User: The surface this nanobody covers is mostly helical, bordered by strands and loops, on a putative Zn-dependent peptidase from Candidatus Hepatoplasma crinochetorum.

Target sequence: MENFRRIFMSKNSLILLAKGDVEIAAQIFNYEQIREIRADLKKFEVKILMNYDESYYRVFSVNPKDQTEEELKKAEDEIIKFHANLVNASMKLTPDEVKKIQKLQKEQREQ

Starting nanobody: DVQLQASGGGSVQAGGSLRLSCVASQNILRRFAMGWYRQVPGSQRERVALIIDDDIRYAGSVEGRFTISRDNAKNSIYLQMNNLKPEDSAVYYCRADGKNSYWGQGTQVTVSS

Predicted complex (target, then binder):
Amino acid sequence: MENFRRIFMSKNSLILLAKGDVEIAAQIFNYEQIREIRADLKKFEVKILMNYDESYYRVFSVNPKDQTEEELKKAEDEIIKFHANLVNASMKLTPDEVKKIQKLQKEQREQ
Amino acid sequence: DVQLQASGGGSVQAGGSLRLSCVASQNILRRFAMGWYRQVPGSQRERVALIIDDDIRYAGSVEGRFTISRDNAKNSIYLQMNNLKPEDSAVYYCRADGKNSYWGQGTQVTVSS
């Protein structure tokens, strides 16, 4: 029997599904209740702080295969991608509005 | 990191006006989509107004009555609310969307008949 984790970014919530031996568990985080989304590139994790909580909840992490520059960069890139995807999914913006702000953010970074 | 502080709520009679303010702790107004949202108990927060760079958008229910504006020198956005109706009663929040997203604390607006 194969355990797995699945992550879905729905219209209103981040949904974490985990399959154990006998049951499937779901954790649901409504975007309206997320106060902060944080990426930690040293620990290779993405954490969220909920309005009703005082502690961060780890929603994504990567274990690099080894400490080579290639594997560390790969892990870092996965964290950056997940964080960007979660930030974008949590935005209450239309697709064209998301595209506009992404373009604006790229221009500021390059300057 | 970035903090948003909304203020200016209160109680008014229908037909009255209020002006909400949202102050950002850092210079982000040009780099982020800035918006006003509102929530009544039991409902999701709904967007009222949005400003991205020079592009401004309103919910249909408030267009012509509400005006969002920005003062970059004060790191602030505003929502001027005119001809208020009882259905405008809600907690109003400001929000910033960019490479990170932030909510401000809410400010209560109550419009009496």

How do they meet?

Model: The binder's CDR loops and part of its framework lie across nonpolar target residues M91, L93 and I101, with charged D96, E97 and K100 nearby. Numbering is sequential along each chain, not by an antibody scheme. All structures and effects here are computed, not measured by experiment.

User: Round one is D97R in CDR3, where the aspartate rests against target M91 and L93. Does it reduce affinity?

Model: Yes, predicted affinity drops. The variant cannot be placed reliably, so contacts offer no explanation. The starting sequence remains the working design.

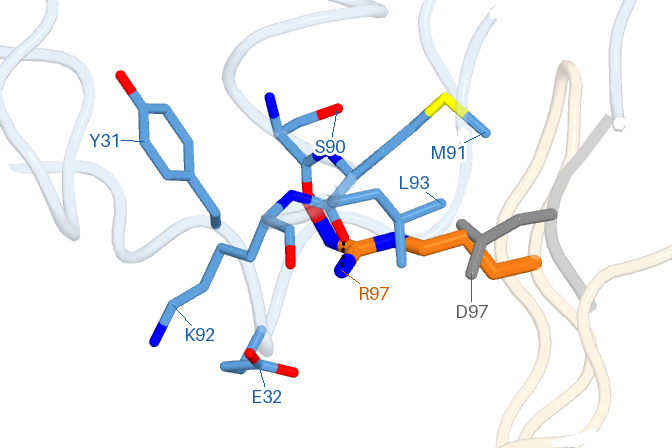
D97R beside target M91 and L93, with the old side chain gray, the new one orange and target residues blue. The close-ups each come from a single predicted structure, whose polar contacts are dashed; the discussion ignores those that don't recur across predictions.

User: CDR3's S101 grazes target R35, V87, S90 and M91. Does S101G compromise binding?

Model: Yes, in the prediction, and it is dropped. Its placement is uncertain, leaving the cause open.

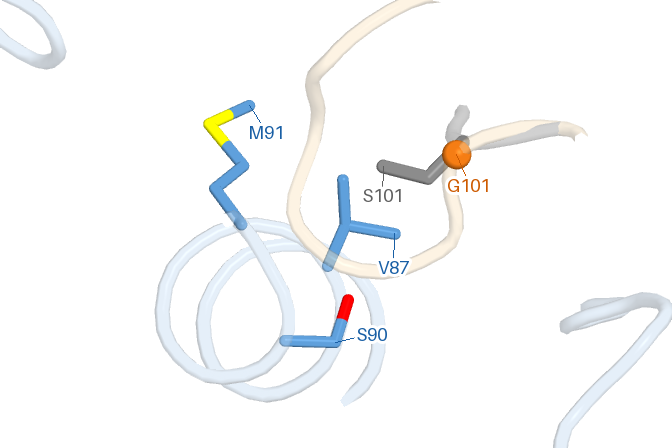
S101G with target V87, S90 and M91.

User: A33 in CDR1 sits against target I101. Is A33V a poorer binder?

Model: Yes, it is modelled as poorer, so alanine stays. Valine adds bulk, but without a dependable complex, crowding is only a guess.

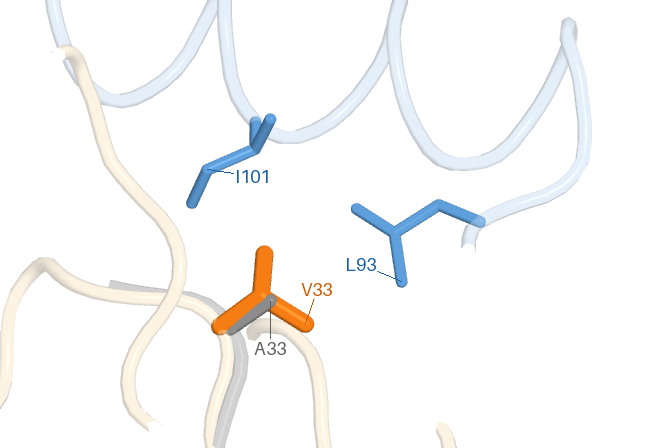
A33V with target L93 and I101.

User: A33W changes that same spot, together with N100Y in CDR3, whose asparagine hydrogen-bonds to target H83. Stronger or weaker?

Model: Weaker, as computed, and neither is kept. No clear binding arrangement emerges, and either large ring could be responsible.

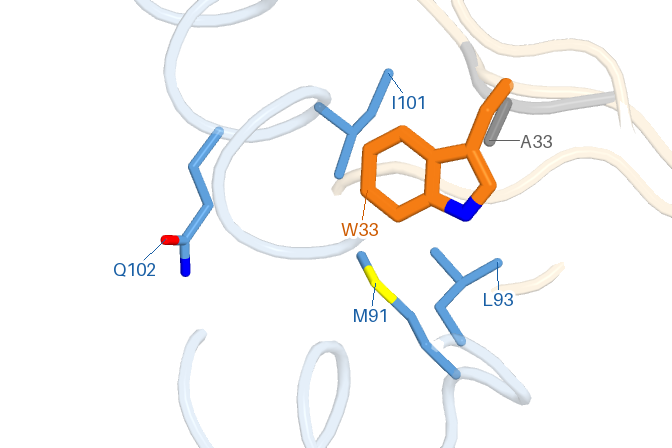
A33W with target M91, L93 and I101.

User: R30 in CDR1 just reaches target L104. Is R30K predicted to strengthen or weaken binding?

Model: Neither; predicted binding stays about the same, and R30 remains. Lysine brushes target L104 and Q108. Keeping the charge at a peripheral position probably changes little.

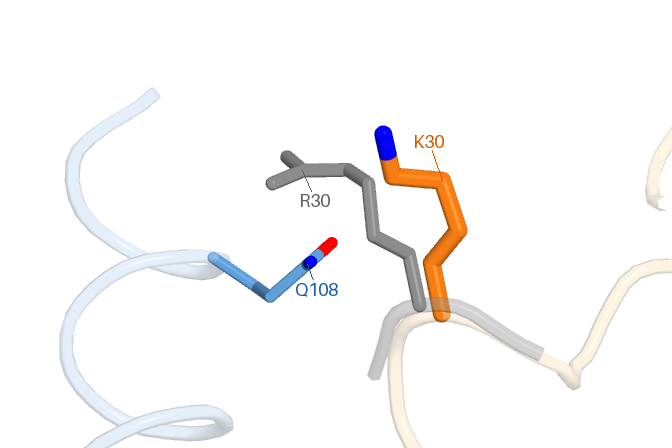
R30K with target Q108.

User: Next come R31I and S101E. CDR1's R31 lies against target Q108 and makes a backbone hydrogen bond to Q105, while binder S101 skims target R35, V87, S90 and M91. Does affinity fall?

Model: Yes, it is expected to, and both are discarded. The model finds no trustworthy fit, and the two effects cannot be separated.

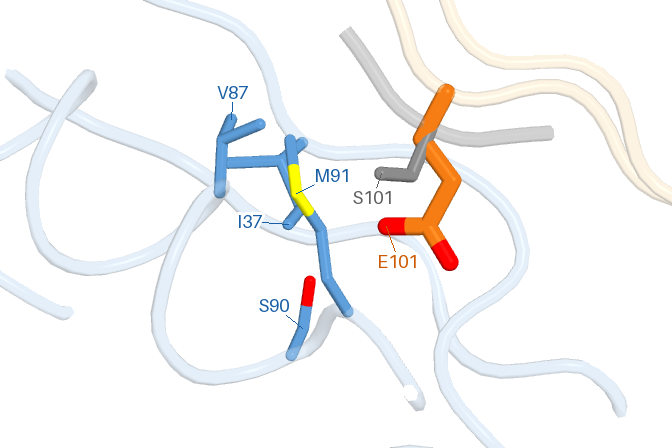
S101E with target I37, V87, S90 and M91.

User: L50 in CDR2 nestles against target L93 and E97. Does L50I compromise binding?

Model: Yes, by prediction, so leucine stays. The complex is uncertain, but since isoleucine is equally large and nonpolar, its branching near the backbone may be what suits this spot less.

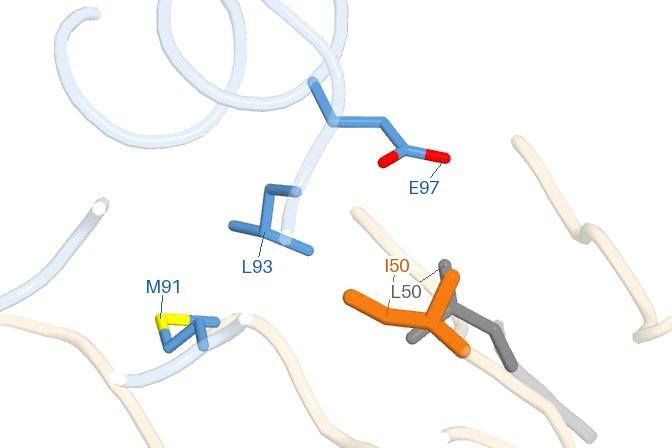
L50I with target M91, L93 and E97.

User: F32 in CDR1 has only glancing contact with target I101 and Q105. Is F32S a poorer binder?

Model: No, it is predicted to be better and becomes the working design. Serine merely brushes target L104. Elsewhere, binder S101 gains a backbone-to-backbone hydrogen bond with target I37, while binder R95 loses its bond to target S90's backbone. Removing an underused ring may let CDR3 settle differently.

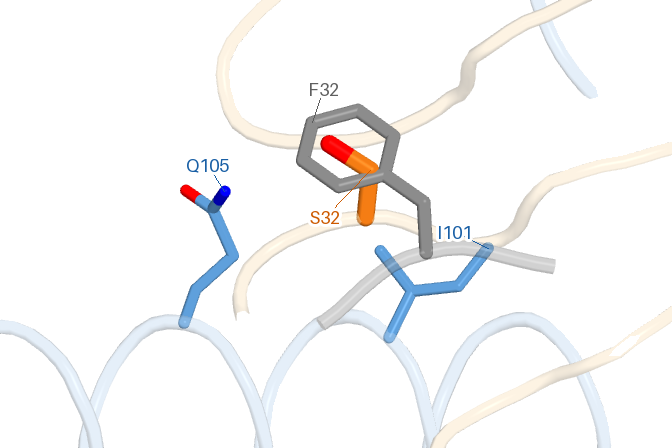
F32S with target I101 and Q105.

User: Now I52K with D97I. CDR2's I52 lies against target E97, K100 and I101, and binder D97 against target L93. Stronger or weaker?

Model: Much weaker in the prediction, so both are dropped. There is no reliable structure. Lysine might be repelled by target K100, but its effect is not isolated.

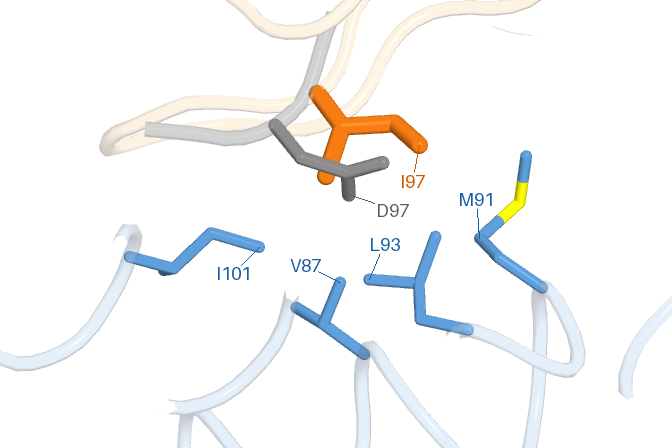
D97I with target V87, M91, L93 and I101.

User: G98I and Y102K are both in CDR3. The glycine grazes target I101 and Q105, and the tyrosine leans on target E36. Do they strengthen or weaken binding?

Model: They are predicted to strengthen it, and both join the working design. I98 makes no lasting target contact, while K102 stays against E36, whose negative charge plausibly suits it. Binder Y37 and R47 gain hydrogen bonds to the backbones of target M91 and K92, respectively, and binder D55 settles against target K100. Binder R31 loses its bond to target Q105, and binder R57 eases away from target E97 and the like-charged K100. Neither swap can take sole credit.

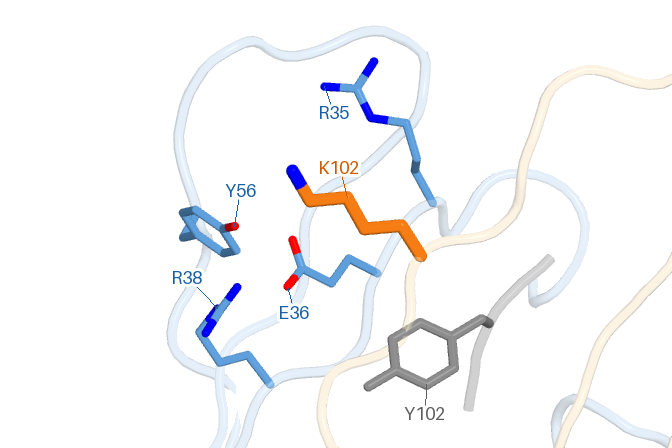
Y102K with target R35, E36, R38 and Y56.

User: What about R31I with K102Y? The arginine rests on target Q108, the lysine on target E36. Does affinity decrease?

Model: Yes, predicted affinity falls sharply, and neither is kept. No convincing complex forms. R31I has now appeared in two losing pairs, which casts suspicion on it, though undoing the lysine could matter too.

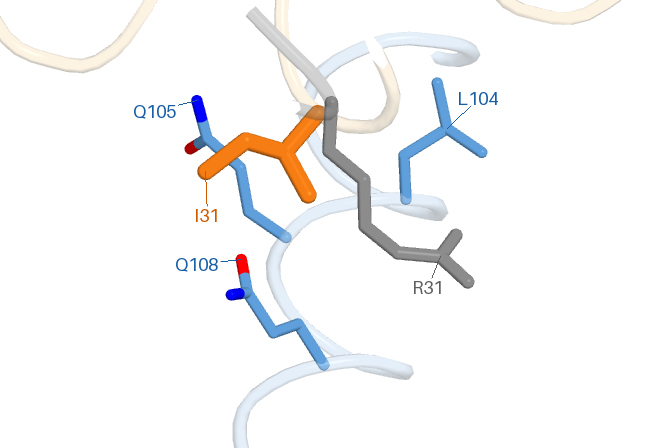
R31I with target L104, Q105 and Q108.

User: In the working design, binder D97 lightly touches target V87, N88, M91 and I101. Does D97R compromise binding here?

Model: No, it is a predicted improvement and is carried forward. Arginine hydrogen-bonds to target N88 and lies against M91 and I101. Its long stem probably suits those nonpolar neighbours while its tip reaches a polar partner. The same swap lost in round one, so its value apparently depends on the intervening changes.

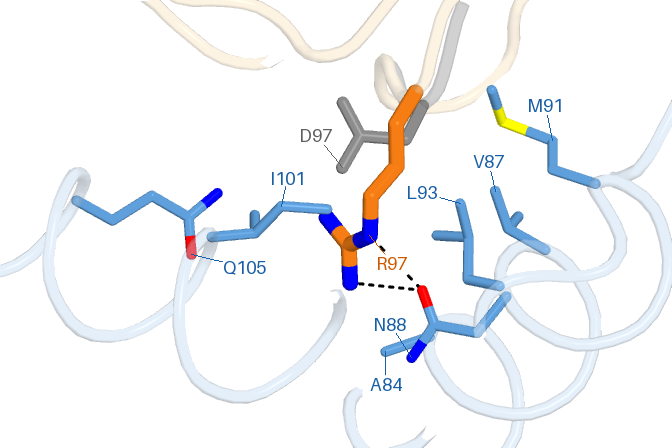
D97R with target V87, N88, M91 and I101.

User: S32H comes with A33V. The serine has no consistent target contact, and the alanine meets target I101. Is this a poorer binder?

Model: No, it is modelled as equivalent, and the working design is unchanged. H32 also stays clear of the target, V33 still meets I101, and binder D53 loses contact with target L104. Valine seems tolerable in this setting, unlike in round three.

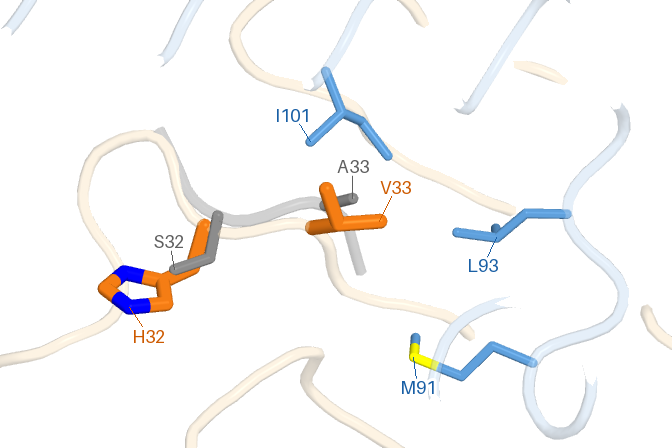
S32H and A33V with target M91, L93 and I101.

User: D55 in CDR2 lies against target K100 and forms a salt bridge with it. Is D55T stronger or weaker?

Model: Far weaker, as computed, so aspartate stays. Threonine holds no stable target contact, the binder shifts, and its framework Q39 and R45 lose hydrogen bonds to target E32. The charge pair likely helps position the whole nanobody.

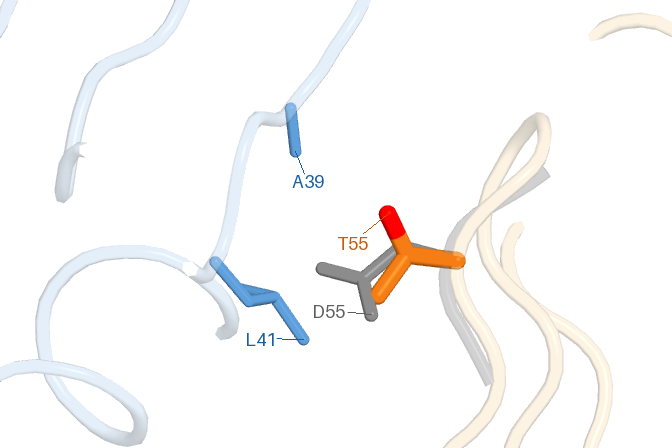
D55T with target A39 and L41.

User: L50V and D55N alter the leucine against target L93 and E97 and the aspartate paired with target K100. Do they strengthen or weaken binding?

Model: They are predicted to weaken it greatly, and both are dropped. The binder's position is unresolved. Asparagine has roughly aspartate's shape without its charge, so the result fits a need for the salt bridge, but shortening L50 may also cost.

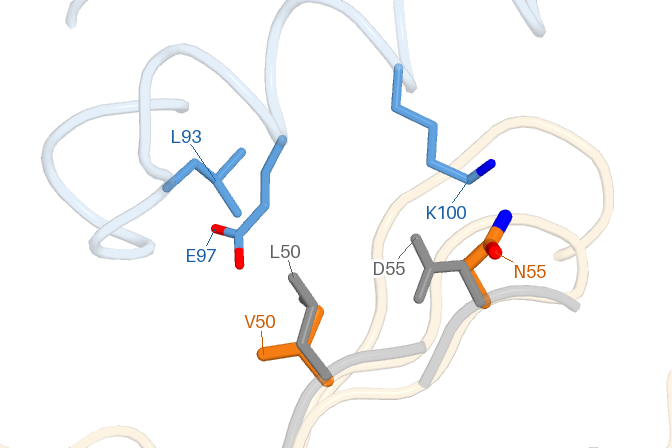
L50V and D55N with target L93, E97 and K100.

User: K99 in CDR3 skims target H83. Does K99R reduce affinity?

Model: No, predicted affinity holds steady, and lysine is retained. Arginine sits more fully against H83, but the extra contact evidently adds little.

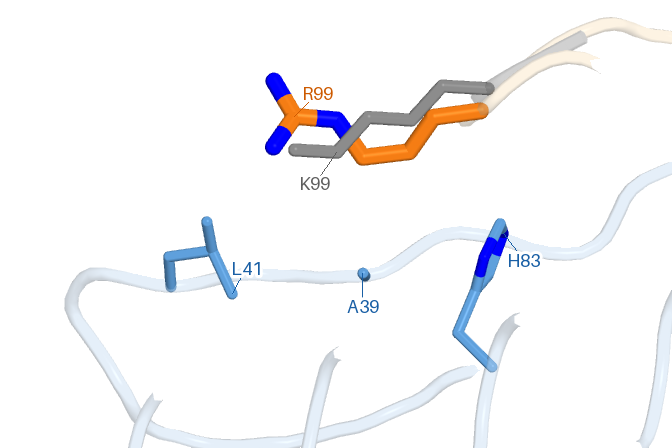
K99R with target A39, L41 and H83.

User: R31Y is paired with R95V. R31 rests on target Q108, and CDR3's R95 on target M91. Is binding compromised?

Model: Yes, in the model, so both arginines stay. Y31 only grazes target L104, while V95 keeps the M91 contact. Binder S32 gains contact and a hydrogen bond with target Q105, but binder R47 loses its bond to target K92's backbone. The losses may outweigh that gain, though neither swap is isolated.

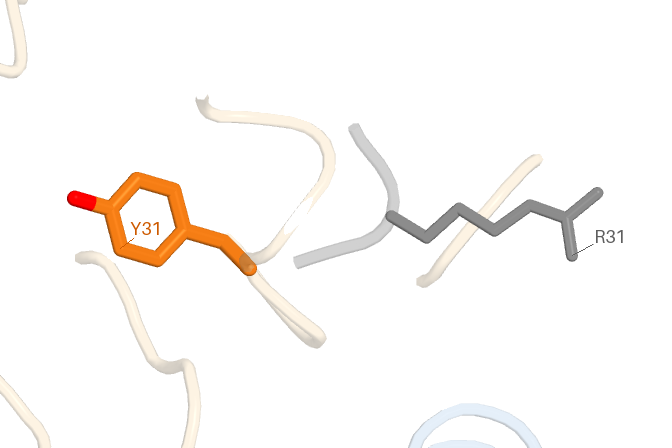
R31Y, with no target residue close enough to be drawn.

User: R31E and L50P change the arginine beside target Q108 and the leucine against target L93 and E97. Is this a poorer binder?

Model: Yes, far poorer by prediction, and it is set aside. No dependable arrangement is found. Proline could distort the binder's strand, and glutamate reverses a charge; either might be enough.

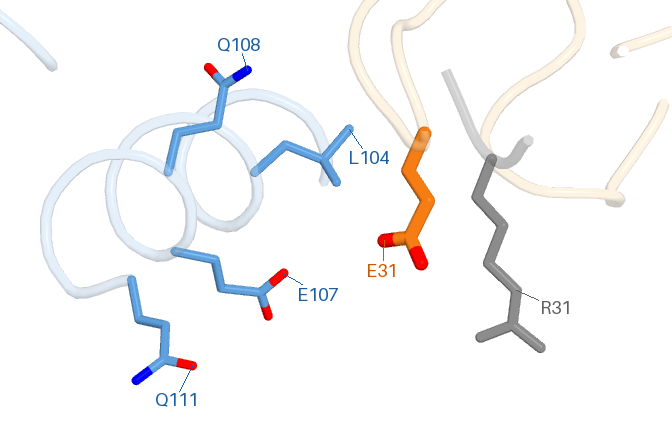
R31E with target L104, E107, Q108 and Q111.

User: S32H is now combined with S101G. S32 has no regular target contact, and S101 brushes target R35, E36 and I37. Stronger or weaker?

Model: Stronger, as predicted, and both are kept. H32 still makes no lasting contact, and G101 grazes target R35, E36 and R38. Binder K99 gains a backbone hydrogen bond to target H83, and framework W103 settles against target I34 and I37. Glycine may let CDR3 approach that edge more closely, but it lost alone in round two, and the credit here belongs to the pair.

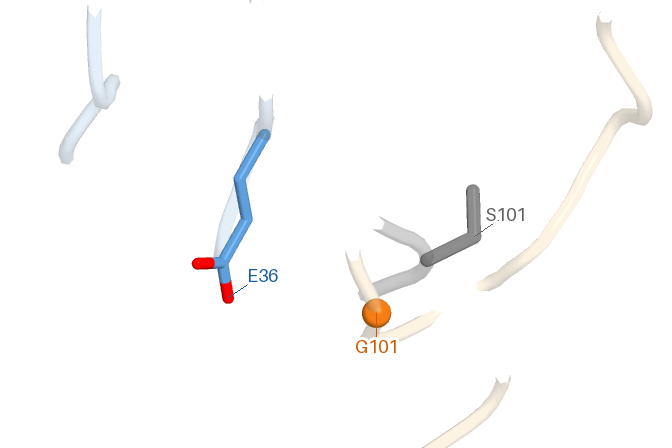
S101G with target E36.

User: Which design is best overall?

Model: That one, carrying F32H, D97R, G98I, S101G and Y102K. It is predicted to bind far better than the start, with a confidently modelled interface.

Final nanobody: DVQLQASGGGSVQAGGSLRLSCVASQNILRRHAMGWYRQVPGSQRERVALIIDDDIRYAGSVEGRFTISRDNAKNSIYLQMNNLKPEDSAVYYCRARIKNGKWGQGTQVTVSS

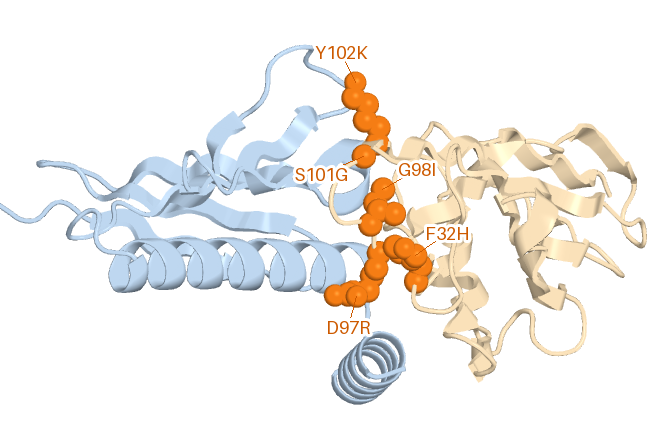
The final complex, with the target pale blue, the binder pale orange and side chains that differ from the start as orange spheres.

User: What does this target want from a binder?

Model: The predictions favor nonpolar cover over target M91, L93 and I101, with polar partners around it. Binder L50, I52 and a small residue at 33 supply that cover, helped by the stems of R95 and R97. R97 also reaches target N88, but pays off only in the remodelled design.

They favor matched charges too: binder D55 opposite target K100, which has the clearest single-swap support, and binder R47 and R57 facing target E97, with R57 also meeting D96. Along the target's strand edge, the best model places binder K102 against E36, a glycine at 101, and W103 against I34 and I37. Framework Y37 and R47 hydrogen-bond to the target's backbone, and Q39 to target E32.

The predictions argue against removing D55's charge, reshaping L50 or restoring phenylalanine at 32, and more tentatively against replacing R31 or I52, which changed only in pairs. Conservative swaps at 30 and 99 offer little. Because D97R and S101G each appear in both losing and winning variants, a swap is best judged within the design that carries it.